# A minibinder on the tryptophans of an Arthrobacter antitoxin domain

The surface this binder covers combines exposed tryptophans, charged side chains and open stretches of backbone. It belongs to an Arthrobacter protein containing an antitoxin Xre/MbcA/ParS-like toxin-binding domain. Nothing here has been made or tested: structures and binding effects are all predictions.

Target: MKSGSARVTLEATAHPEAHSRSVRAACARWRAIELEFGLLSAAEVDLLLGPGWPPAGCLAAERRILGVATKAGRVLYPGFQFDREARTVRPVIAEVARISLSAGWKDRHILQWLCAPNGYLHGERPVDVLDDREHLLAAANADLEALW

Starting binder, 72 residues: MSEREIFLRKIRAVIVNNDEFEEAMALSRAFKKKAKTESLDELKAYAQQKAEIYEAQGVDELAKRLKEVLSQ

Computed backbone of the complex, before any changes:
Amino acid sequence: MKSGSARVTLEATAHPEAHSRSVRAACARWRAIELEFGLLSAAEVDLLLGPGWPPAGCLAAERRILGVATKAGRVLYPGFQFDREARTVRPVIAEVARISLSAGWKDRHILQWLCAPNGYLHGERPVDVLDDREHLLAAANADLEALW
Amino acid sequence: MSEREIFLRKIRAVIVNNDEFEEAMALSRAFKKKAKTESLDELKAYAQQKAEIYEAQGVDELAKRLKEVLSQ
Repeated sequence: MKSGSARVTLEATAHPEAHSRSVRAACARWRAIELEFGLLSAAEVDLLLGPGWPPAGCLAAERRILGVATKAGRVLYPGFQFDREARTVRPVIAEVARISLSAGWKDRHILQWLCAPNGYLHGERPVDVLDDREHLLAAANADLEALW
Repeated sequence: MSEREIFLRKIRAVIVNNDEFEEAMALSRAFKKKAKTESLDELKAYAQQKAEIYEAQGVDELAKRLKEVLSQ
């Protein structure tokens, strides 16, 4: 199957009432992620991690970080994927991505899934339990693995 | 590949290409459960029901894509 890159809208246009309810809801969800975690440019990721790490584009190509393309074509990376004090990428992101992308889910779905309350986590969001690798991956397998 | 498996593959494509995460995830969970036990006719009836509900709710793109699969 061929699919184009998903694009997200982070800012209202000059005529926000012209957007469908679906587009407005998606925009609001991404703005909430931006407000809570930040949406980092590739350059901001590179600066955060430092010269010992591959560039953000390489990390994304290796599926070690997940990003969303804006309408302008820039790719932005939610900040929860990084440990800012350690200046590292959280390895569990790649593990969730492997499960999810093999089933056909796109980066935007996985990133939204990480930010949504999850019944397999007793109502917690995956982003709030990133250090609980075992339960996080069990939830990802339950929700995102294509077994049907 | 059976007709049932072909239908489910088309539904999965609709789900993972849909921009509406909450609806896509809800459909994924529902079809995952239903695929264990329901016939092709039952799965099609469910997809038709959801397409009508989504259309009534203004979730137009998802409704459209479901209807396209059902017309194939």

The binder's first two helices lie against the target's Trp105 and Trp148, while the loop between them reaches Ser22, Arg108 and His109. Mutations always refer to the binder. Each variant is compared with the parent, the best design so far, which remains in place unless a variant improves on it.

## The helices over Trp105 and Trp148

Binder Leu8 rests on target Trp148, and Met25 on target Trp105 and Asp143. Would L8M/M25N leave binding unaffected?

Result: No, predicted binding drops. Met8 still reaches Trp148, but Asn25 only grazes target His109 and Asp143. Binder Ile11 also loses Trp148, and Asn18 its backbone hydrogen bond to His109. A short polar amide probably covers Trp105 poorly, though either mutation could contribute.

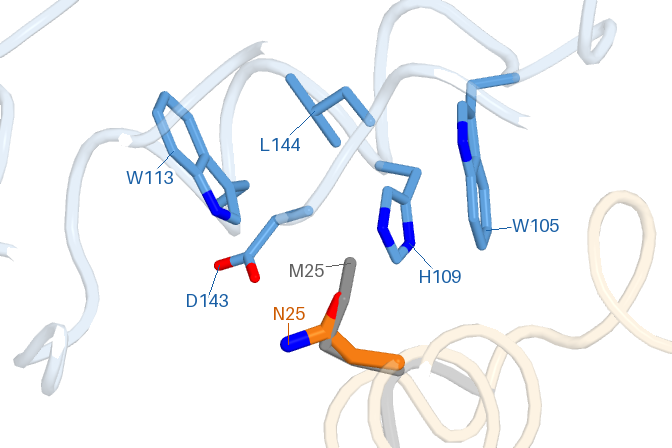
M25N near target Trp105, His109 and Asp143, with the old side chain gray, the new one orange and target residues blue. Throughout, dashed lines are the polar contacts of just the one model drawn; the text goes by what most predictions agree on, which may be fewer bonds.

Binder Phe21 lies against target His109, Gln112 and Trp113, Glu22 brushes target Arg29, and Phe31 sits on Trp148. Does F21I/E22P/F31R strengthen the binder's hold?

Result: No, predicted binding is far weaker, and no reliable bound structure emerges. Removing two aromatic rings and placing proline in a helix are all plausible causes.

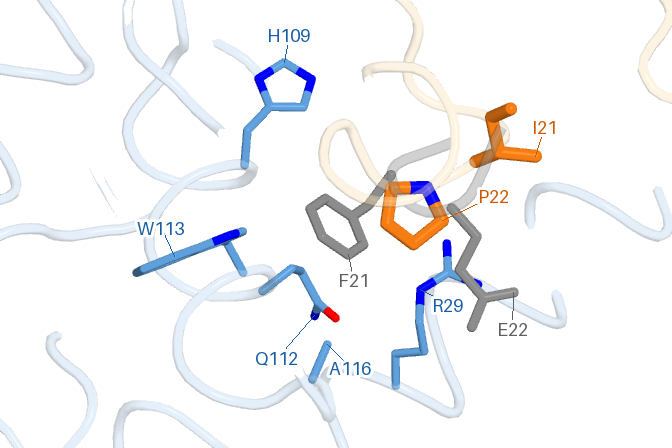
F21I/E22P, overlaid on the parent's pose, near target Arg29, His109, Gln112 and Trp113.

Binder Val16 touches target Gly104 and Trp105, and Ser28 also touches Trp105. What does V16T/S28N do to affinity?

Result: Predicted affinity barely changes. Thr16, shaped much like valine, keeps both contacts. Asn28 stays on Trp105 and adds hydrogen bonds to target Trp148 and the Asp143 backbone, while binder Met25 shifts from Asp143 to Leu144. The new bonds may merely replace bonds to water.

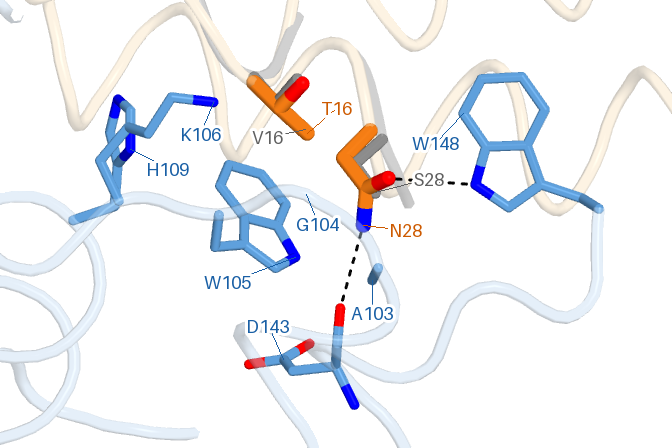
V16T/S28N near target Gly104, Trp105, Asp143 and Trp148.

Binder Ile15 spans target Trp105 and Trp148, and the backbone of Asn18 hydrogen-bonds to target His109. Does I15W/N18E improve recognition of the target?

Result: No, predicted recognition is much worse. Trp15 contacts only Trp105, Glu18 just skims target Arg108 and His109, and binder Glu20 loses its hydrogen bond to target Ser22. The bulky indole may not fit where isoleucine did, or the altered loop may sit differently.

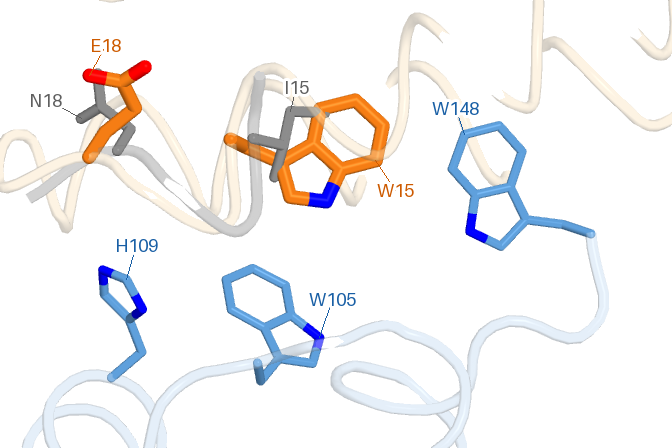
I15W/N18E near target Trp105, His109 and Trp148.

Binder Val16 covers target Gly104 and Trp105, and Phe31 covers Trp148. Is it true that V16G/F31D would make no difference?

Result: No, modelled binding falls sharply, with no dependable placement of the binder. Glycine removes a side chain and loosens helices, while aspartate brings charge to a hydrophobic contact. Both could be costly.

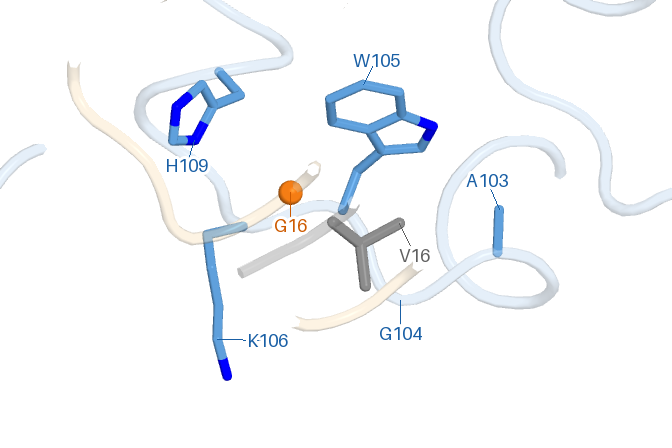
V16G near target Gly104, Trp105 and Lys106.

Binder Arg12 lies on target Trp148 and hydrogen-bonds to its backbone, Glu20 hydrogen-bonds to target Ser22, and Phe31 adjoins Trp148. Does R12K/E20R/F31R tighten binding?

Result: No, the prediction is far poorer and gives no trustworthy complex. Phe31 has now become charged in three such variants, which suggests, without isolating it, that this position needs a nonpolar side chain.

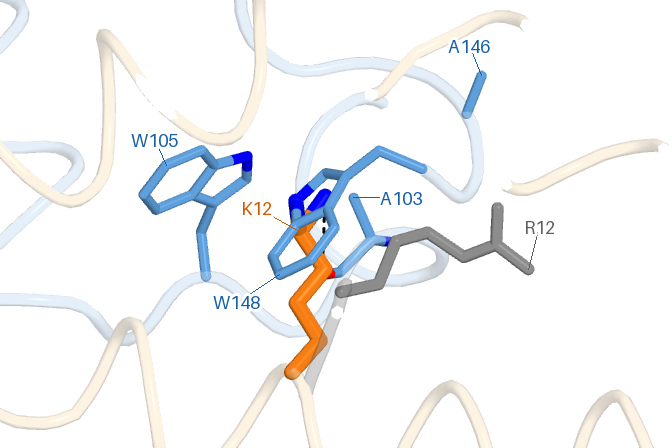
R12K near target Trp105, Ala146 and Trp148.

Binder Val16 meets target Gly104 and Trp105, Asn17 hydrogen-bonds to target Lys106, and Phe31 meets Trp148. How does V16W/N17W/F31Y affect affinity?

Result: Predicted affinity decreases greatly. Trp16 and Tyr31 keep the old partners, and Trp17 trades the hydrogen bond for contact with target Lys2 and Lys106. Crowding is possible, but the contacts do not explain so large a loss.

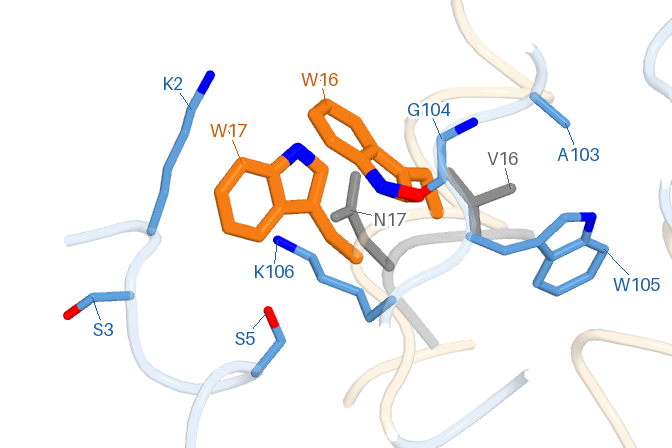
V16W/N17W near target Lys2, Gly104, Trp105 and Lys106.

Binder Glu3 has no lasting target contact, while Val16 lies on target Gly104 and Trp105. Does E3K/V16T give better recognition?

Result: No, predicted recognition is essentially unchanged. Lys3 also stays clear of the target, and threonine again appears to stand in for valine.

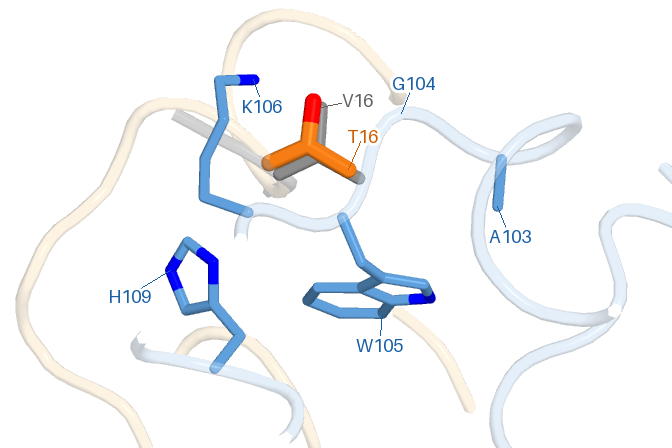
V16T near target Gly104, Trp105 and Lys106.

## The edge around Asp143

Binder Ser28 touches target Trp105, and the binder's Arg29 forms a salt bridge with target Asp143. Would S28N/R29A leave binding as it is?

Result: No, predicted binding drops. Asn28 hydrogen-bonds to Trp148, but Ala29 reaches nothing, and binder Phe21 moves from target His109 to target Arg29. Since S28N appeared earlier in a neutral variant, the missing salt bridge is the likelier cause.

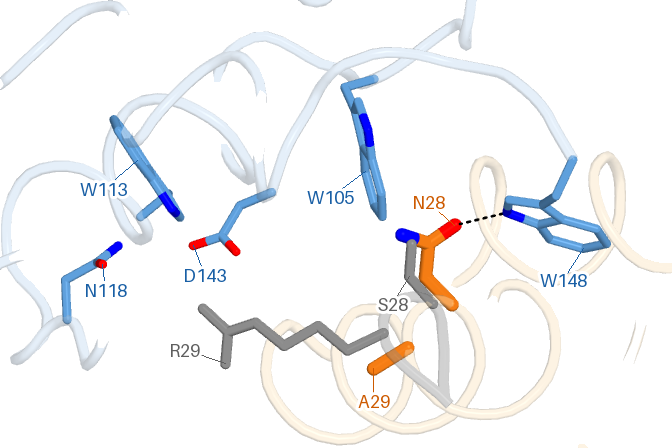
S28N/R29A near target Trp105, Asp143 and Trp148.

Binder Ile11 rests on target Trp148, and binder Arg29 pairs with target Asp143. Does I11M/R29Y strengthen the interaction?

Result: No, it is predicted to be far weaker. Met11 keeps the Trp148 contact, but Tyr29 finds no steady partner. An uncharged ring probably cannot replace the ion pair, though Met11 may share the blame.

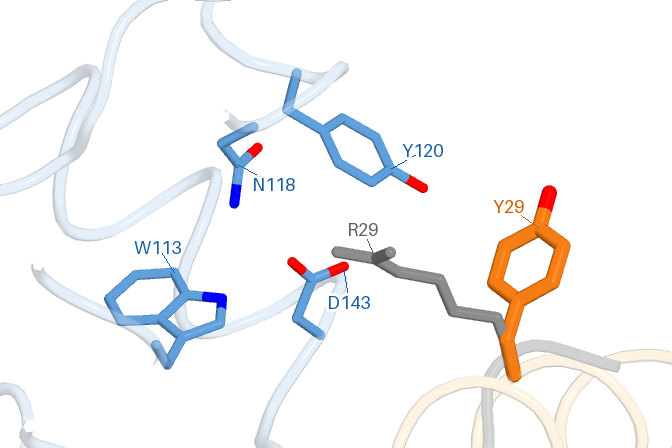
R29Y near target Trp113, Asn118, Tyr120 and Asp143.

Binder Glu22 grazes the target's Arg29, while the binder's own Arg29 holds target Asp143. What is the effect of E22Y/R29H on affinity?

Result: Computed affinity decreases. Tyr22 settles against target Arg29 and Ala116, but the shorter, mostly neutral His29 scarcely reaches Asp143. Binder Leu8 gains a backbone hydrogen bond to Trp148 and Lys32 gains contact with target Leu147, while Ile11 loses Trp148. The gains apparently fail to cover the losses.

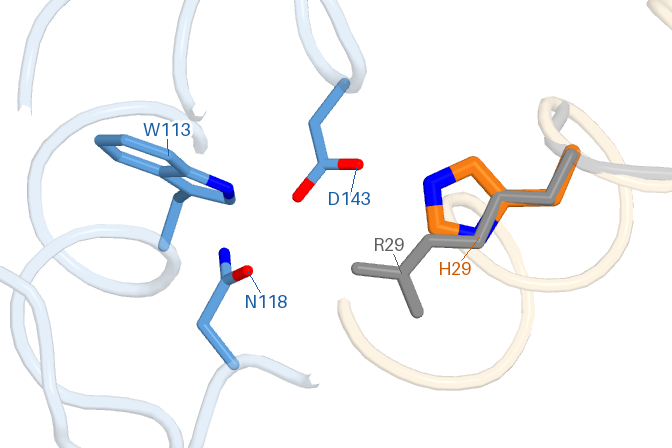
R29H near target Trp113, Asn118 and Asp143.

Starting again from Glu22 beside target Arg29 and binder Arg29 on target Asp143, does E22P/R29N improve recognition?

Result: No, predicted recognition is far worse, and the binder finds no convincing pose. Proline may disturb the start of the second helix, and asparagine cannot form the salt bridge.

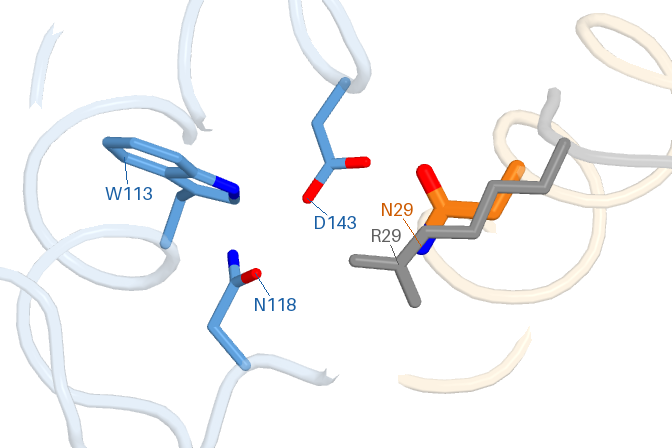
R29N near target Trp113, Asn118 and Asp143.

Binder Arg12 both covers and hydrogen-bonds to target Trp148, and binder Arg29 bridges to target Asp143. Is binding indifferent to R12V/R29N?

Result: No, predicted binding drops steeply. Val12 touches target Leu147 and Trp148 but cannot make the side-chain hydrogen bond, and Asn29 has no stable contact. Added nonpolar contact seems a poor exchange for two polar links.

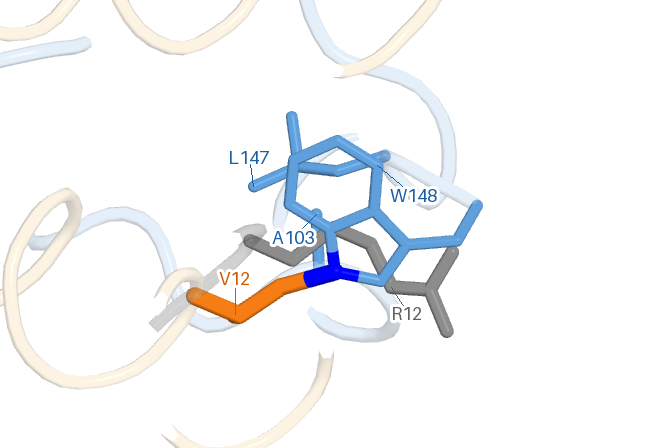
R12V near target Ala103, Leu147 and Trp148.

## The rim of the tryptophan patch and the connecting loop

Binder Val16 sits on target Gly104 and Trp105, while Glu38, in a loop, has no steady target contact. Does V16T/E38Q strengthen the hold?

Result: Yes, predicted binding strengthens, and this variant becomes the parent. Thr16 keeps the same packing and Gln38 stays off the target. V16T was in two neutral variants, so E38Q or the combination may matter, but the contacts offer no explanation.

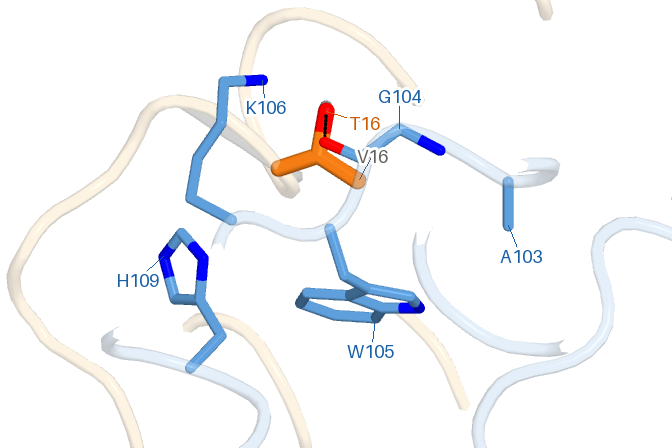
V16T near target Ala103, Gly104, Trp105 and Lys106.

Binder Ala24 only brushes target Trp105, and Ala35 only brushes Trp148. How does affinity respond to A24L/A35S?

Result: Predicted affinity increases, and both mutations join the parent. Leu24 lightly touches target His109, and Ser35 remains at the fringe of Trp148. Leucine might fill space at the rim, although such faint contacts do not establish a cause.

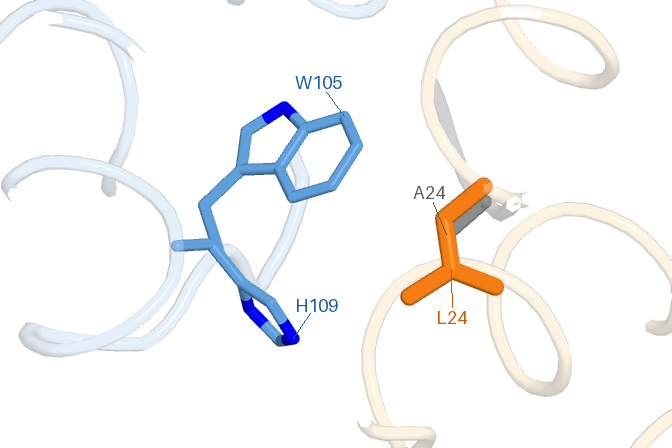
A24L near target Trp105 and His109.

In this parent, binder Arg9 and Glu22 have no steady target contacts, and the Asn18 backbone bonds to target His109. Does R9A/N18S/E22L improve recognition?

Result: No, modelled recognition worsens greatly. Ser18 keeps the backbone bond, Ala9 stays clear, Leu22 grazes target Arg29, and binder Phe21 gains contact with His109. Nothing there explains the loss, which might arise within the binder's own loop or helices.

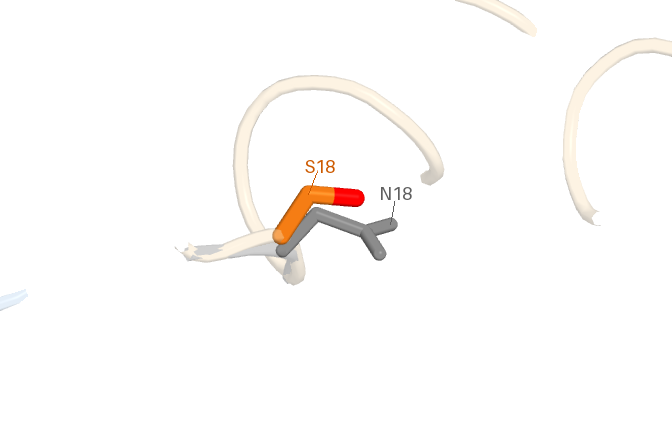
The binder's N18S mutation, with no target residue close enough to be drawn.

Binder Thr16 lies on target Gly104 and Trp105, with a backbone hydrogen bond to Lys106. Binder Glu20 now only skims target Ser22 and Arg29, and Gln48 makes no steady contact. Would T16A/E20D/Q48K leave binding unaffected?

Result: No, predicted binding drops. Ala16 retains Gly104 and the backbone bond but loses Trp105, Asp20 hydrogen-bonds to Ser22, and Lys48 stays away. Uncovering Trp105 is a plausible cause, though not an isolated one.

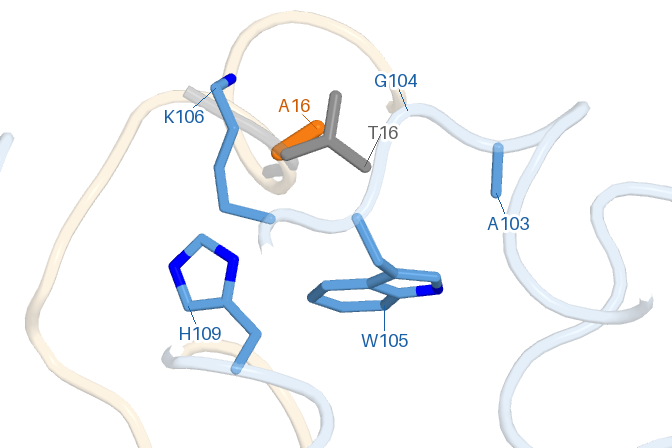
T16A near target Gly104, Trp105 and Lys106.

Binder Ser28 contacts target Trp105, Phe31 contacts Trp148, and Ser39 sits in a loop without a steady partner. Does S28H/F31M/S39P strengthen binding?

Result: Yes, predicted binding is stronger, and all three are carried forward. His28 lies against both tryptophans and hydrogen-bonds to Trp148 and the Asp143 backbone. Met31 keeps Trp148, and Pro39 stays off the target. Binder Leu24 now reaches Trp105 and Phe21 reaches His109, although Asn17, Phe21 and Met25 lose contacts with target Lys106, Ala116 and Trp113, respectively. Asn28 made similar hydrogen bonds without a gain, so histidine's ring may be what helps, but the other mutations could contribute too.

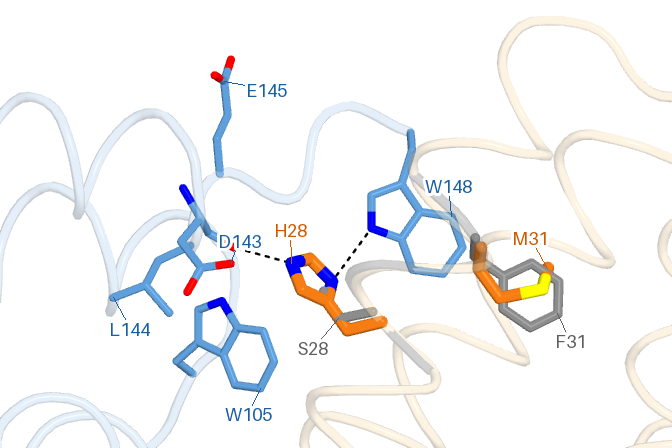
S28H/F31M near target Trp105, Asp143, Leu144 and Trp148.

Binder Glu20 here touches and hydrogen-bonds to target Ser22, and binder Arg29 pairs with target Asp143. What does E20R/R29K do to affinity?

Result: Predicted affinity decreases greatly. Arg20 keeps the Ser22 bond and Lys29 keeps the salt bridge, but binder Asp19 loses a backbone hydrogen bond to target Arg29, and Leu24 loses Trp105. Positive charge at position 20 may be unwelcome near the target's arginines, or lysine may be an imperfect substitute. Evidently the salt bridge alone is not enough.

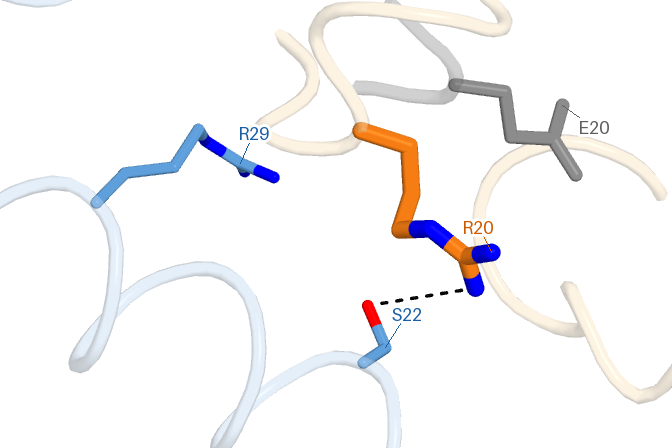
E20R near target Ser22 and Arg29.

## The whole interface

The best design carries V16T/A24L/S28H/F31M/A35S/E38Q/S39P. It is predicted to bind far better than the starting design, with a confidently modelled interface.

Final binder: MSEREIFLRKIRAVITNNDEFEELMALHRAMKKKSKTQPLDELKAYAQQKAEIYEAQGVDELAKRLKEVLSQ

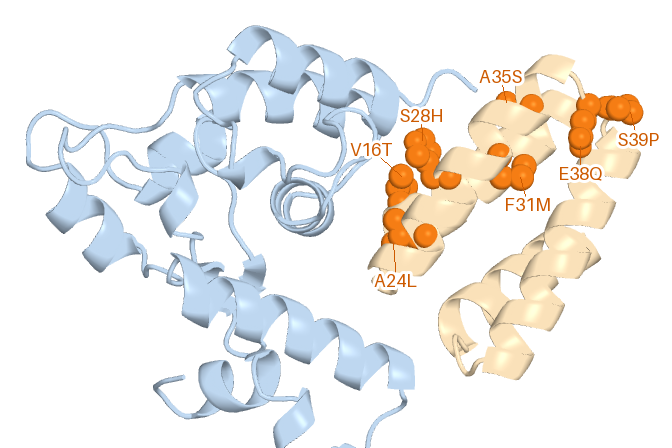
The final complex, with the target pale blue, the binder pale orange and side chains that differ from the start as orange spheres.

The predictions favor a binder that wraps both target tryptophans in mostly nonpolar side chains of moderate size. Binder Leu8, Ile11 and Met31 cover Trp148, while Thr16, Leu24 and Met25 cover Trp105. Ile15 and His28 span the two, with histidine adding hydrogen bonds. Position 16 accepts valine or threonine, and the ring of Phe21 lies against target Arg29, His109, Gln112 and Trp113.

Around this core, the favored design has long, basic side chains: binder Arg12 on target Trp148, Arg29 on Asp143, and Lys32 on the Ala142 backbone. Its connecting loop is acidic, with binder Asp19 pairing with target Arg108 and Glu20 bonding to Ser22, next to the Asn18 backbone bond to His109.

The predictions argue against charge at binder position 31, tryptophan at 15 to 17, glycine or alanine at 16, arginine at 20, proline at 22, and replacing Arg12, Asn18 or Arg29. Because every variant changes several residues together, these preferences remain inferences from combinations.